The starting design is a 77-residue minibinder against the UPF0102 protein ITP53_33055 from Nonomuraea. It lays its first strand along a strand of the target and rests two helices beside the pair. All structures and binding outcomes described here come from computation, not measurement.

Target sequence: MNDQGPGGRAPGEQGPGTQRLSRREPGDQGLSKQELGKHGEQLAVTYLETKGMKIVERNWRCRHGEIDIIAEDGSSLVVVEVKTRSGRSHGTALESVGPAKLARLRMLAAKWLATQPCTFDAVRVDVIALERFAGDFALSHVRGAI

Starting design: PEKELVLPLPNGKMVPLSDEALEFLFNKKGTPEEFKKKYLEGLSPEELEQVLRSFESRKEFFEEYLKERKEEEKKRQ

Backbone model:
Amino acid sequence: MNDQGPGGRAPGEQGPGTQRLSRREPGDQGLSKQELGKHGEQLAVTYLETKGMKIVERNWRCRHGEIDIIAEDGSSLVVVEVKTRSGRSHGTALESVGPAKLARLRMLAAKWLATQPCTFDAVRVDVIALERFAGDFALSHVRGAI
Amino acid sequence: PEKELVLPLPNGKMVPLSDEALEFLFNKKGTPEEFKKKYLEGLSPEELEQVLRSFESRKEFFEEYLKERKEEEKKRQ
């Protein structure tokens, strides 16, 4: 695994005199924003699989935007938006998707479907929010976010 | 829309925490073993300890989550 060269990763950078990044194997602590997002996405995938969903696509992109996870839940296609945060600001409305984002995700789902030979009876949008405190996570799942 | 709250454990297990389980923890109405028997059957003692530590370290988050859940129930009625 790569090392960031400068003695690894430090947990967060604050103020002047910022230190090096942490080691090549970051633990639950000291994750960068990018690593936190990847860890949160993997937890979301694992969770969806425990609910019996089949993961079809991860981080699908086209010129119009991106979808974090596309899954099958029976005969439904499920577009999953994954939100990963650290801090307590996530407790009020963070698990919802606004109307503009919902419309965008539905448009992206249609574009993905146009590239596939299969059909589905319905398309659903879910939200998974991951909140991290001190190396632990809480995961909330909103099924059918509207 | 339905909501579910879970705690992912380091071993990959996904431990669901129902509203009732959260209320039990906030009200401290029993021992950890009673909590496990009622809400978290199948956890090892180590897994249970991790759940309890996570709850204590994040009490404000769980309290706000439970409050939002109760407000949502009122709106659906």

The binder's E2, E4 and V6 form backbone hydrogen bonds with the target's R143, H141 and L139. Binder P8 and M14 cover a patch formed by the target's L43, T46, Y47, F137 and L139, while binder R58 and F61 lie near the target's F133. Each design below is made from the parent sequence, the best found up to that point, and every mutation is in the binder.

The first design is P10K/Q50E/F61Y. P10 and Q50 have no lasting contact, and F61 rests on the target's E131, F133 and A138. The combination appears beneficial to predicted binding and becomes the parent sequence. K10 forms a salt bridge with target D136 and a hydrogen bond to the backbone of G135, while Y61 lies against target A93, E131 and A138. The new charge pair is a plausible source of the gain, especially as E50 brings an unfavorable like charge near D136, but the three effects cannot be separated.

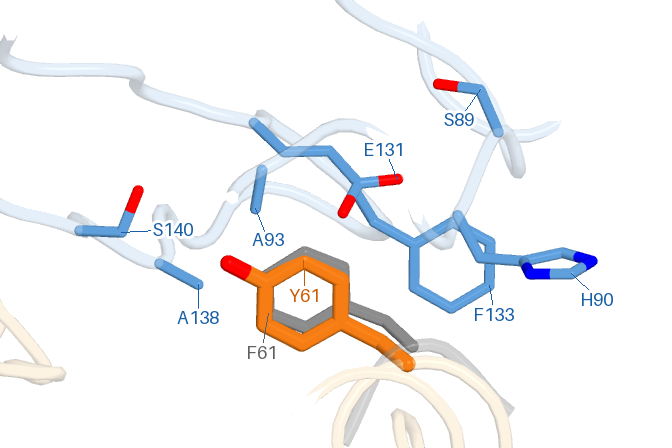
F61Y near target A93, E131, F133 and A138, with the old side chain gray, the new one orange and target residues blue. Each close-up shows one of several predicted models, with close polar atoms joined by dashes; some don't hold up in repeat predictions, and the text doesn't count them.

L5A/R69Y replaces a leucine lying on target S140 and an arginine lying on target L94. Relative to the parent sequence, it makes the predicted interaction much weaker. A5 only grazes target L139, and Y69 finds no stable partner. Alanine may be too short to fill the space beside the paired strands.

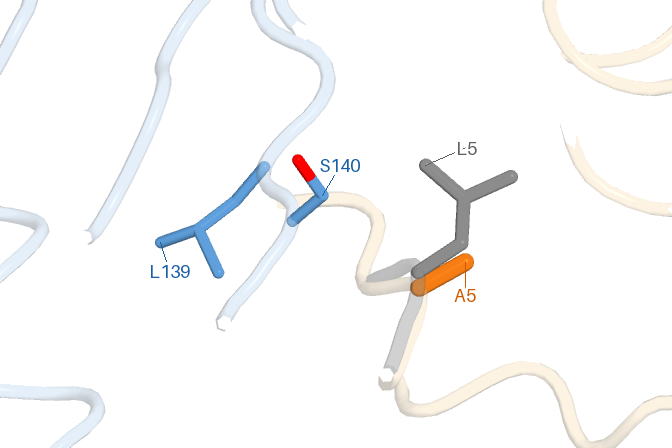
L5A beside target L139 and S140.

In E4I/Y61M/E68A, the glutamate at position 4 is one that hydrogen-bonds to target Y47 and pairs with K51. Y61 touches target A93, E131 and A138, and E68 touches G91 and L94. With these mutations installed, the design is expected to be a far inferior binder. No reliable bound arrangement emerges, so the cause is uncertain, though polar contacts and an aromatic ring are removed together.

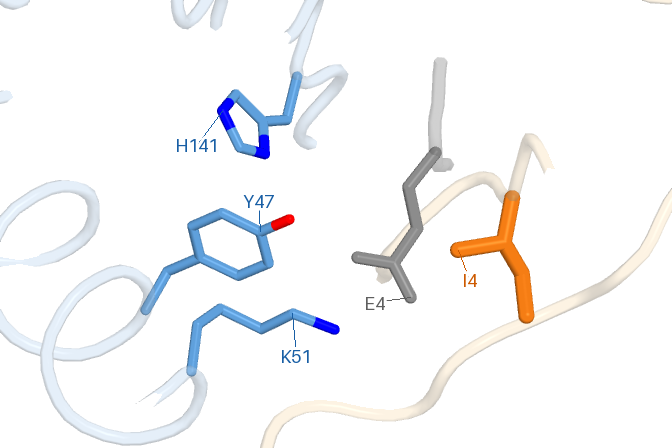
E4I near target Y47, K51 and H141, with the variant laid onto the earlier design's pose.

K3Q/L5Q/Y61M alters the residues resting on target V142 and S140, along with the same tyrosine. It appears strongly detrimental to modelled binding, and again the binder cannot be placed with confidence. Both designs carrying Y61M fare this way, which suggests that flexible methionine is a poor substitute for a flat ring, although neither tests it alone.

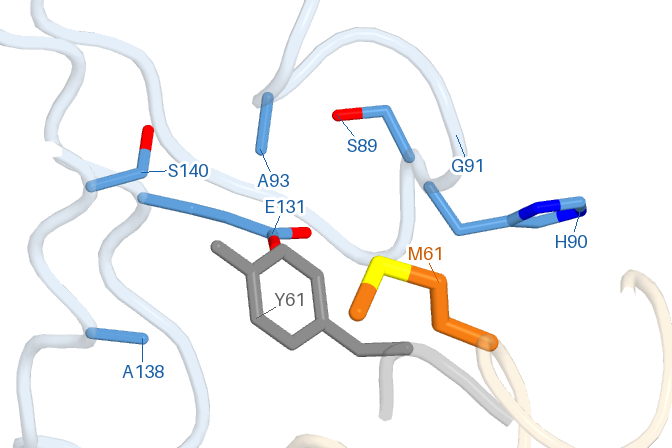
Y61M near target A93, E131 and A138, with the variant laid onto the earlier design's pose.

K10R/E68V changes the lysine that engages target G135 and D136 and the glutamate against target G91 and L94. Compared with the parent sequence, the predicted interaction is neither stronger nor weaker, and the parent is kept. R10 preserves the salt bridge to D136, while V68 makes no lasting contact. Either positive side chain seems to serve at position 10, and the contacts of E68 look dispensable.

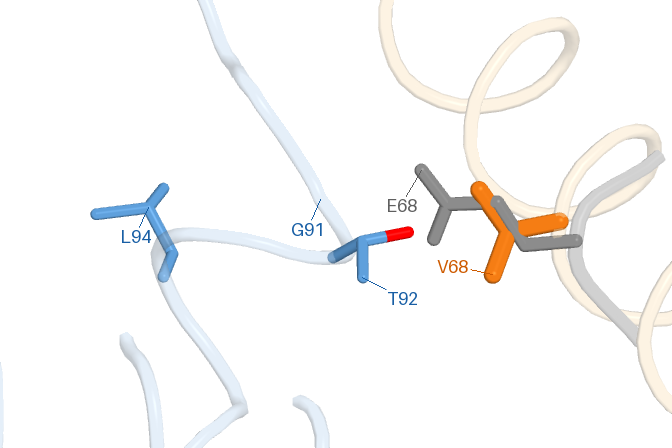
E68V near target G91, T92 and L94.

L7F/K10E replaces the leucine on target A138 and reverses the charge facing target D136. The result is predicted to be a far inferior binder. F7 only brushes target F137 and A138, and E10 loses touch with the target, as might be expected of an acid facing an aspartate. A new salt bridge between binder E60 and target R88 evidently does not compensate.

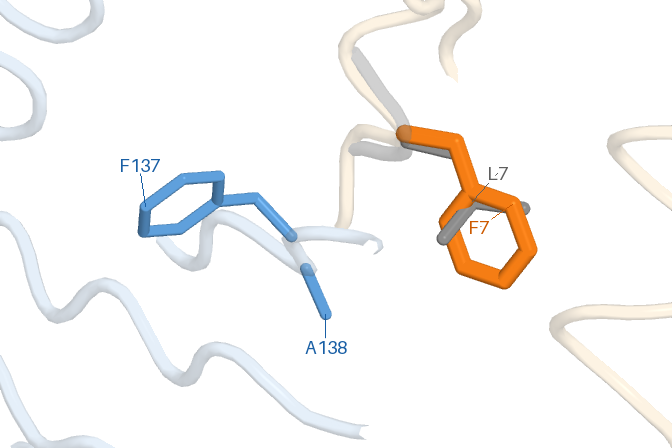
L7F beside target F137 and A138.

P8E/M14R/R58L affects a broad area. P8 sits on the target's L43, F137 and L139, M14 on its L43, T46 and Y47, and R58 hydrogen-bonds to the backbone of its F133 and D136. The mutations appear highly detrimental to predicted binding, and no dependable complex is obtained. Two charges are placed on a largely nonpolar patch, where shedding their water would probably be costly.

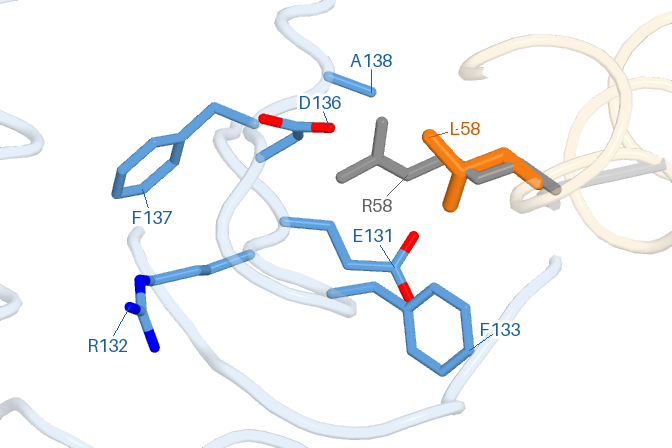
R58L near target F133, D136, F137 and A138, with the variant laid onto the earlier design's pose.

E2S/P8I changes a glutamate that pairs with target R143 through both backbone and side chain, and the proline on target L43, F137 and L139. Relative to the parent sequence, it makes the computed interaction stronger, and both mutations are carried forward. S2 keeps the backbone bond but gives up the salt bridge. I8 covers the same patch as proline and adds a backbone hydrogen bond with target F137. Proline has no amide hydrogen to donate, so its replacement probably lets the strand pairing extend, though E2S may also contribute. Nearby, binder L7 moves from target A138 to F133.

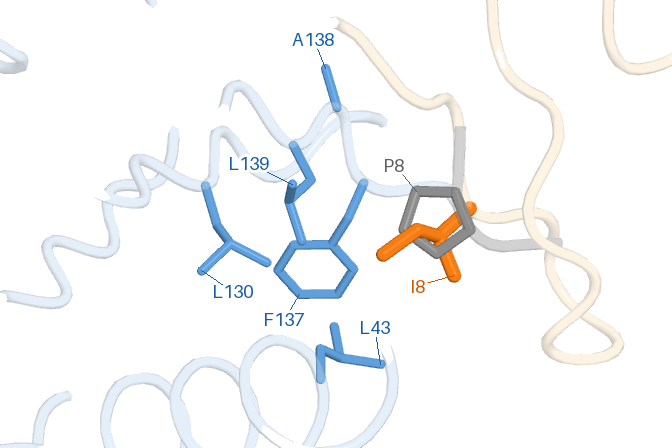
P8I among target L43, L130, F137, A138 and L139.

L9A/Y65M/E68Q involves residues at the margins: L9 grazes target G135 and D136, Y65 grazes S140, and E68 lies near the like charge of target E95. With these changes, the design is expected to bind far less well. A9 hardly reaches D136, M65 and Q68 hold no contact, and binder L7 and S54 leave target F133. The slight original contacts do not explain so large a loss; L9 or Y65 may support the binder's own fold.

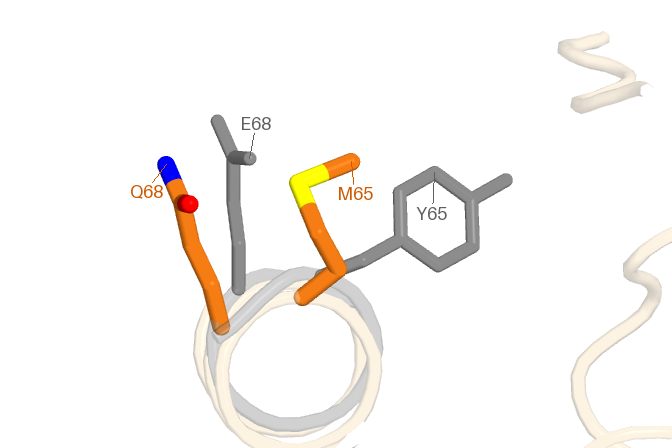
E68Q and Y65M, with the old binder laid onto the new pose and no target residue close enough to be drawn.

L5M/L7K replaces the leucines on target S140 and F133. It appears very harmful to predicted binding. The binder shifts, M5 makes only glancing contacts, and K7 forms a salt bridge with target D136 while binder K10 loses its hold on that loop. The new charge pair seems a poor exchange for the leucines' fit.

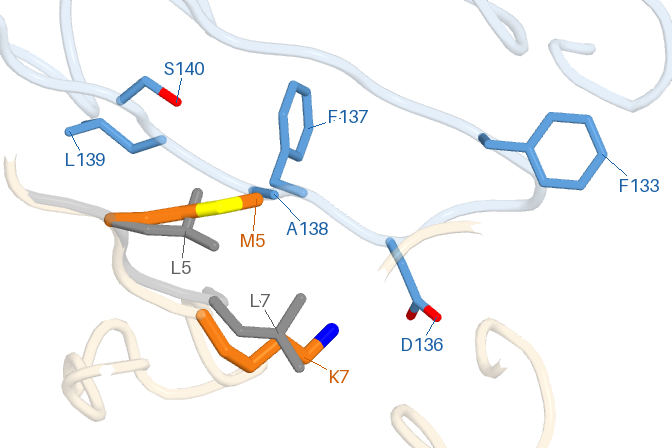
L7K and L5M near target F133, D136, A138 and S140.

In M14F/R58H, the original methionine lies on target T46 and Y47. The arginine now pairs with target E131, hydrogen-bonds to the backbone of G87 and R132, and rests on F133. Against the parent sequence, the modelled interaction is weaker. F14 additionally reaches target T50, whereas H58 retains only the F133 contact. Binder E4 also stops packing against target Y47, so the larger ring may disturb its neighbors, but either mutation could be responsible.

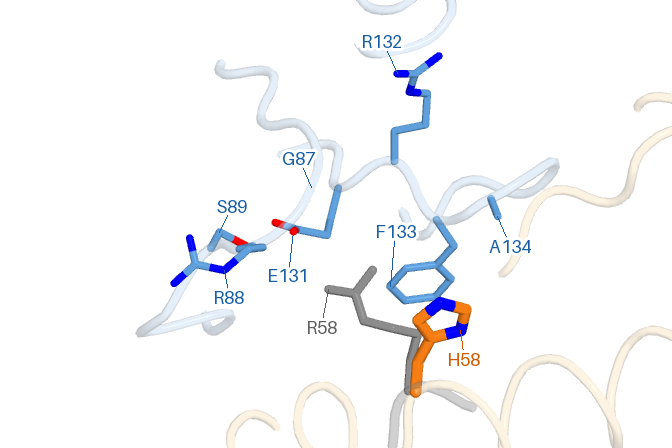
R58H near target G87, E131, R132 and F133.

K3L/K10P/E23K removes one lysine that pairs with target E95 and lies on V142, and another that touches target G135 and makes a backbone hydrogen bond with D136. E23 has no lasting contact. This design is predicted to be a much poorer binder. L3 and P10 still touch V142 and G135, but both polar links are gone, and K23 contacts nothing steadily. Nonpolar contact alone seems insufficient at one or both lysine sites.

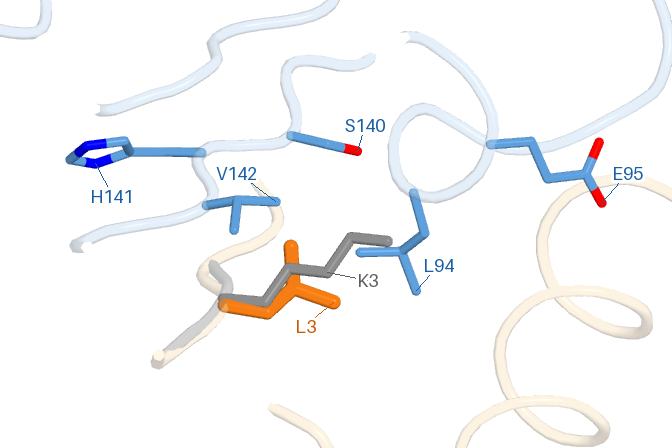
K3L near target E95 and V142.

L7Q/F62G/E68Q changes the leucine and phenylalanine that both rest on target F133, plus the glutamate near target E95. It appears strongly detrimental to computed binding. Q7 hydrogen-bonds to the backbone of target F137 and Q68 touches T92, but G62 makes no contact and binder K10 lets go of its loop. Stripping nonpolar cover from F133 is a likely cause, and glycine may also loosen the helix.

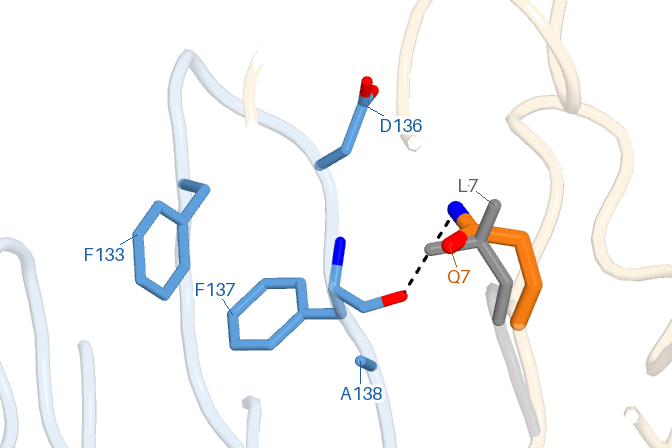
L7Q near target F133, D136, F137 and A138.

E4R/K10F replaces the glutamate bonded to target Y47 and K51 and the lysine at target G135 and D136. Relative to the parent sequence, the predicted interaction is far weaker, with no trustworthy placement of the binder. Arginine would face the positive K51, and phenylalanine offers no charge to complement D136.

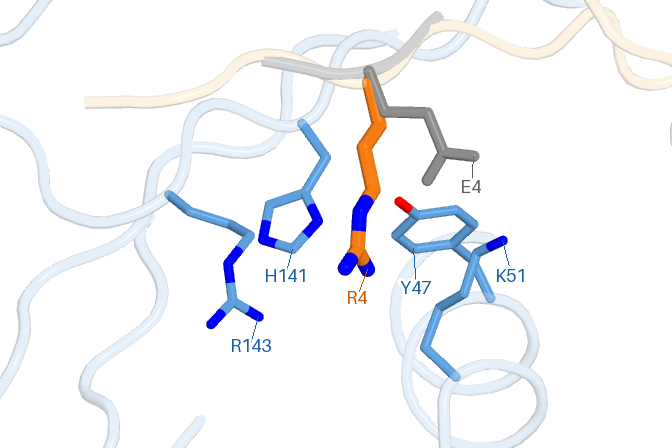
E4R near target Y47, K51, H141 and R143.

E4A/E50M/R58E changes that same glutamate, the one beside target D136, and the arginine bonded to target G87, E131 and R132. With these installed, the design is expected to be an equivalent binder, and the parent sequence stays. A4 keeps the backbone bond to target H141, M50 skims D136, and E58 still rests on F133. The polar side-chain contacts of E4 and R58 therefore seem not to be essential, although removing the repulsion at position 50 may offset their loss.

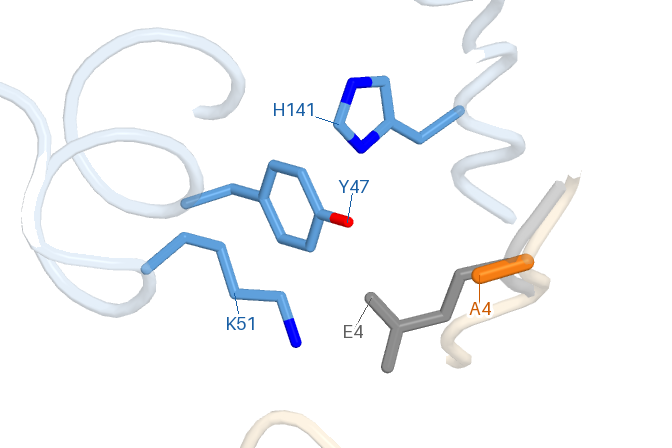
E4A near target Y47, K51 and H141.

E4I/K10S again alters the residues facing target Y47 and K51 and target G135 and D136. It appears very unfavorable for predicted binding. I4 keeps only the backbone bond to target H141, and S10 scarcely reaches the loop. Since alanine loses the same contacts at position 4 in a design that holds its ground, the likelier causes are the loss of lysine or a poor fit of branched isoleucine.

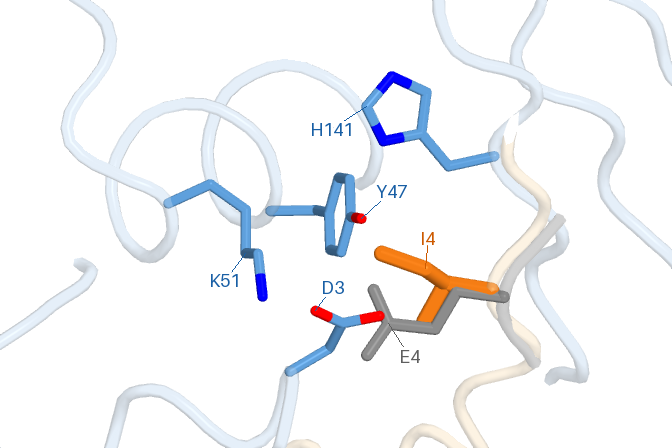
E4I near target Y47, K51 and H141, with the old binder laid onto the new pose.

K3R/I8E/L9K changes the lysine on target E95 and V142, the isoleucine on target L43, F137 and L139, and the leucine grazing G135 and D136. Compared with the parent sequence, it makes the modelled interaction much weaker, and no convincing complex forms. As in the earlier design with glutamate at position 8, a charge on the nonpolar patch is the natural suspect.

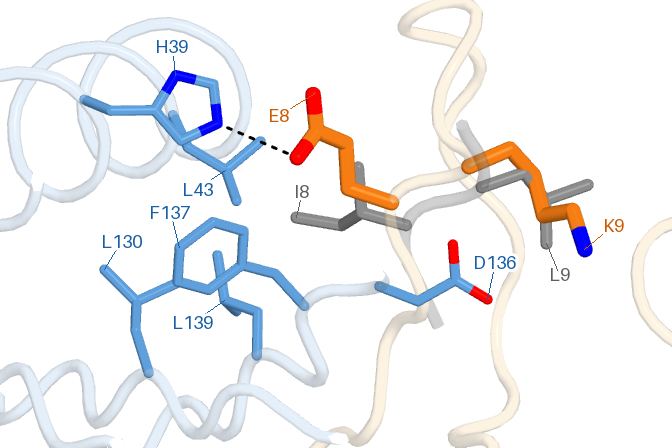
I8E and L9K near target L43, D136, F137 and L139.

The best design overall carries E2S/P8I/P10K/Q50E/F61Y. It is predicted to bind far better than the starting design, with a confidently modelled interface.

Final design: PSKELVLILKNGKMVPLSDEALEFLFNKKGTPEEFKKKYLEGLSPEELEEVLRSFESRKEYFEEYLKERKEEEKKRQ

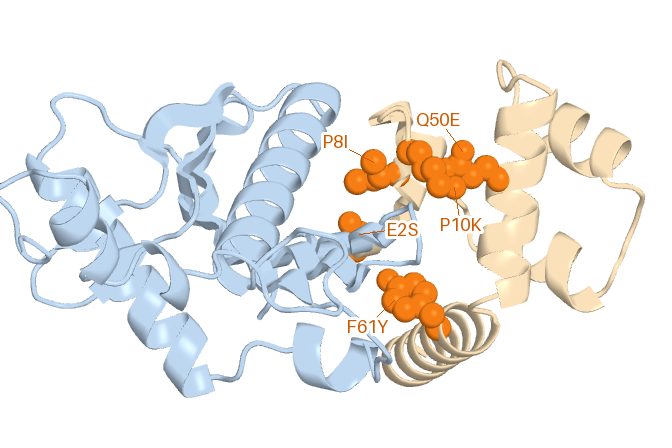
The final complex, with the target pale blue, the binder pale orange and the side chains that differ from the start as orange spheres.

Against this target, the predictions favor a binder strand whose positions 2, 4, 6 and 8 pair with the backbone of the target's R143, H141, L139 and F137. Position 8 is best served by a nonpolar residue with a free amide hydrogen, such as isoleucine, covering target L43, F137 and L139, with M14 nearby on T46 and Y47. They favor leucines at binder positions 5 and 7, aromatic rings at 61 and 62 around target F133, lysine at 3 near target E95, and lysine or arginine at 10 near target D136. Position 4 accommodates glutamate or, in one combination, alanine, and positions 50, 58 and 68 show some latitude.

The predictions disfavor charges on the nonpolar patch, loss of the positive residue at 10, isoleucine or arginine at 4, and removal of the side chains that cover target F133. Even the lightly contacting L9 and Y65 are safer kept. Because every design changes several residues at once, these preferences are inferences from combinations of mutations.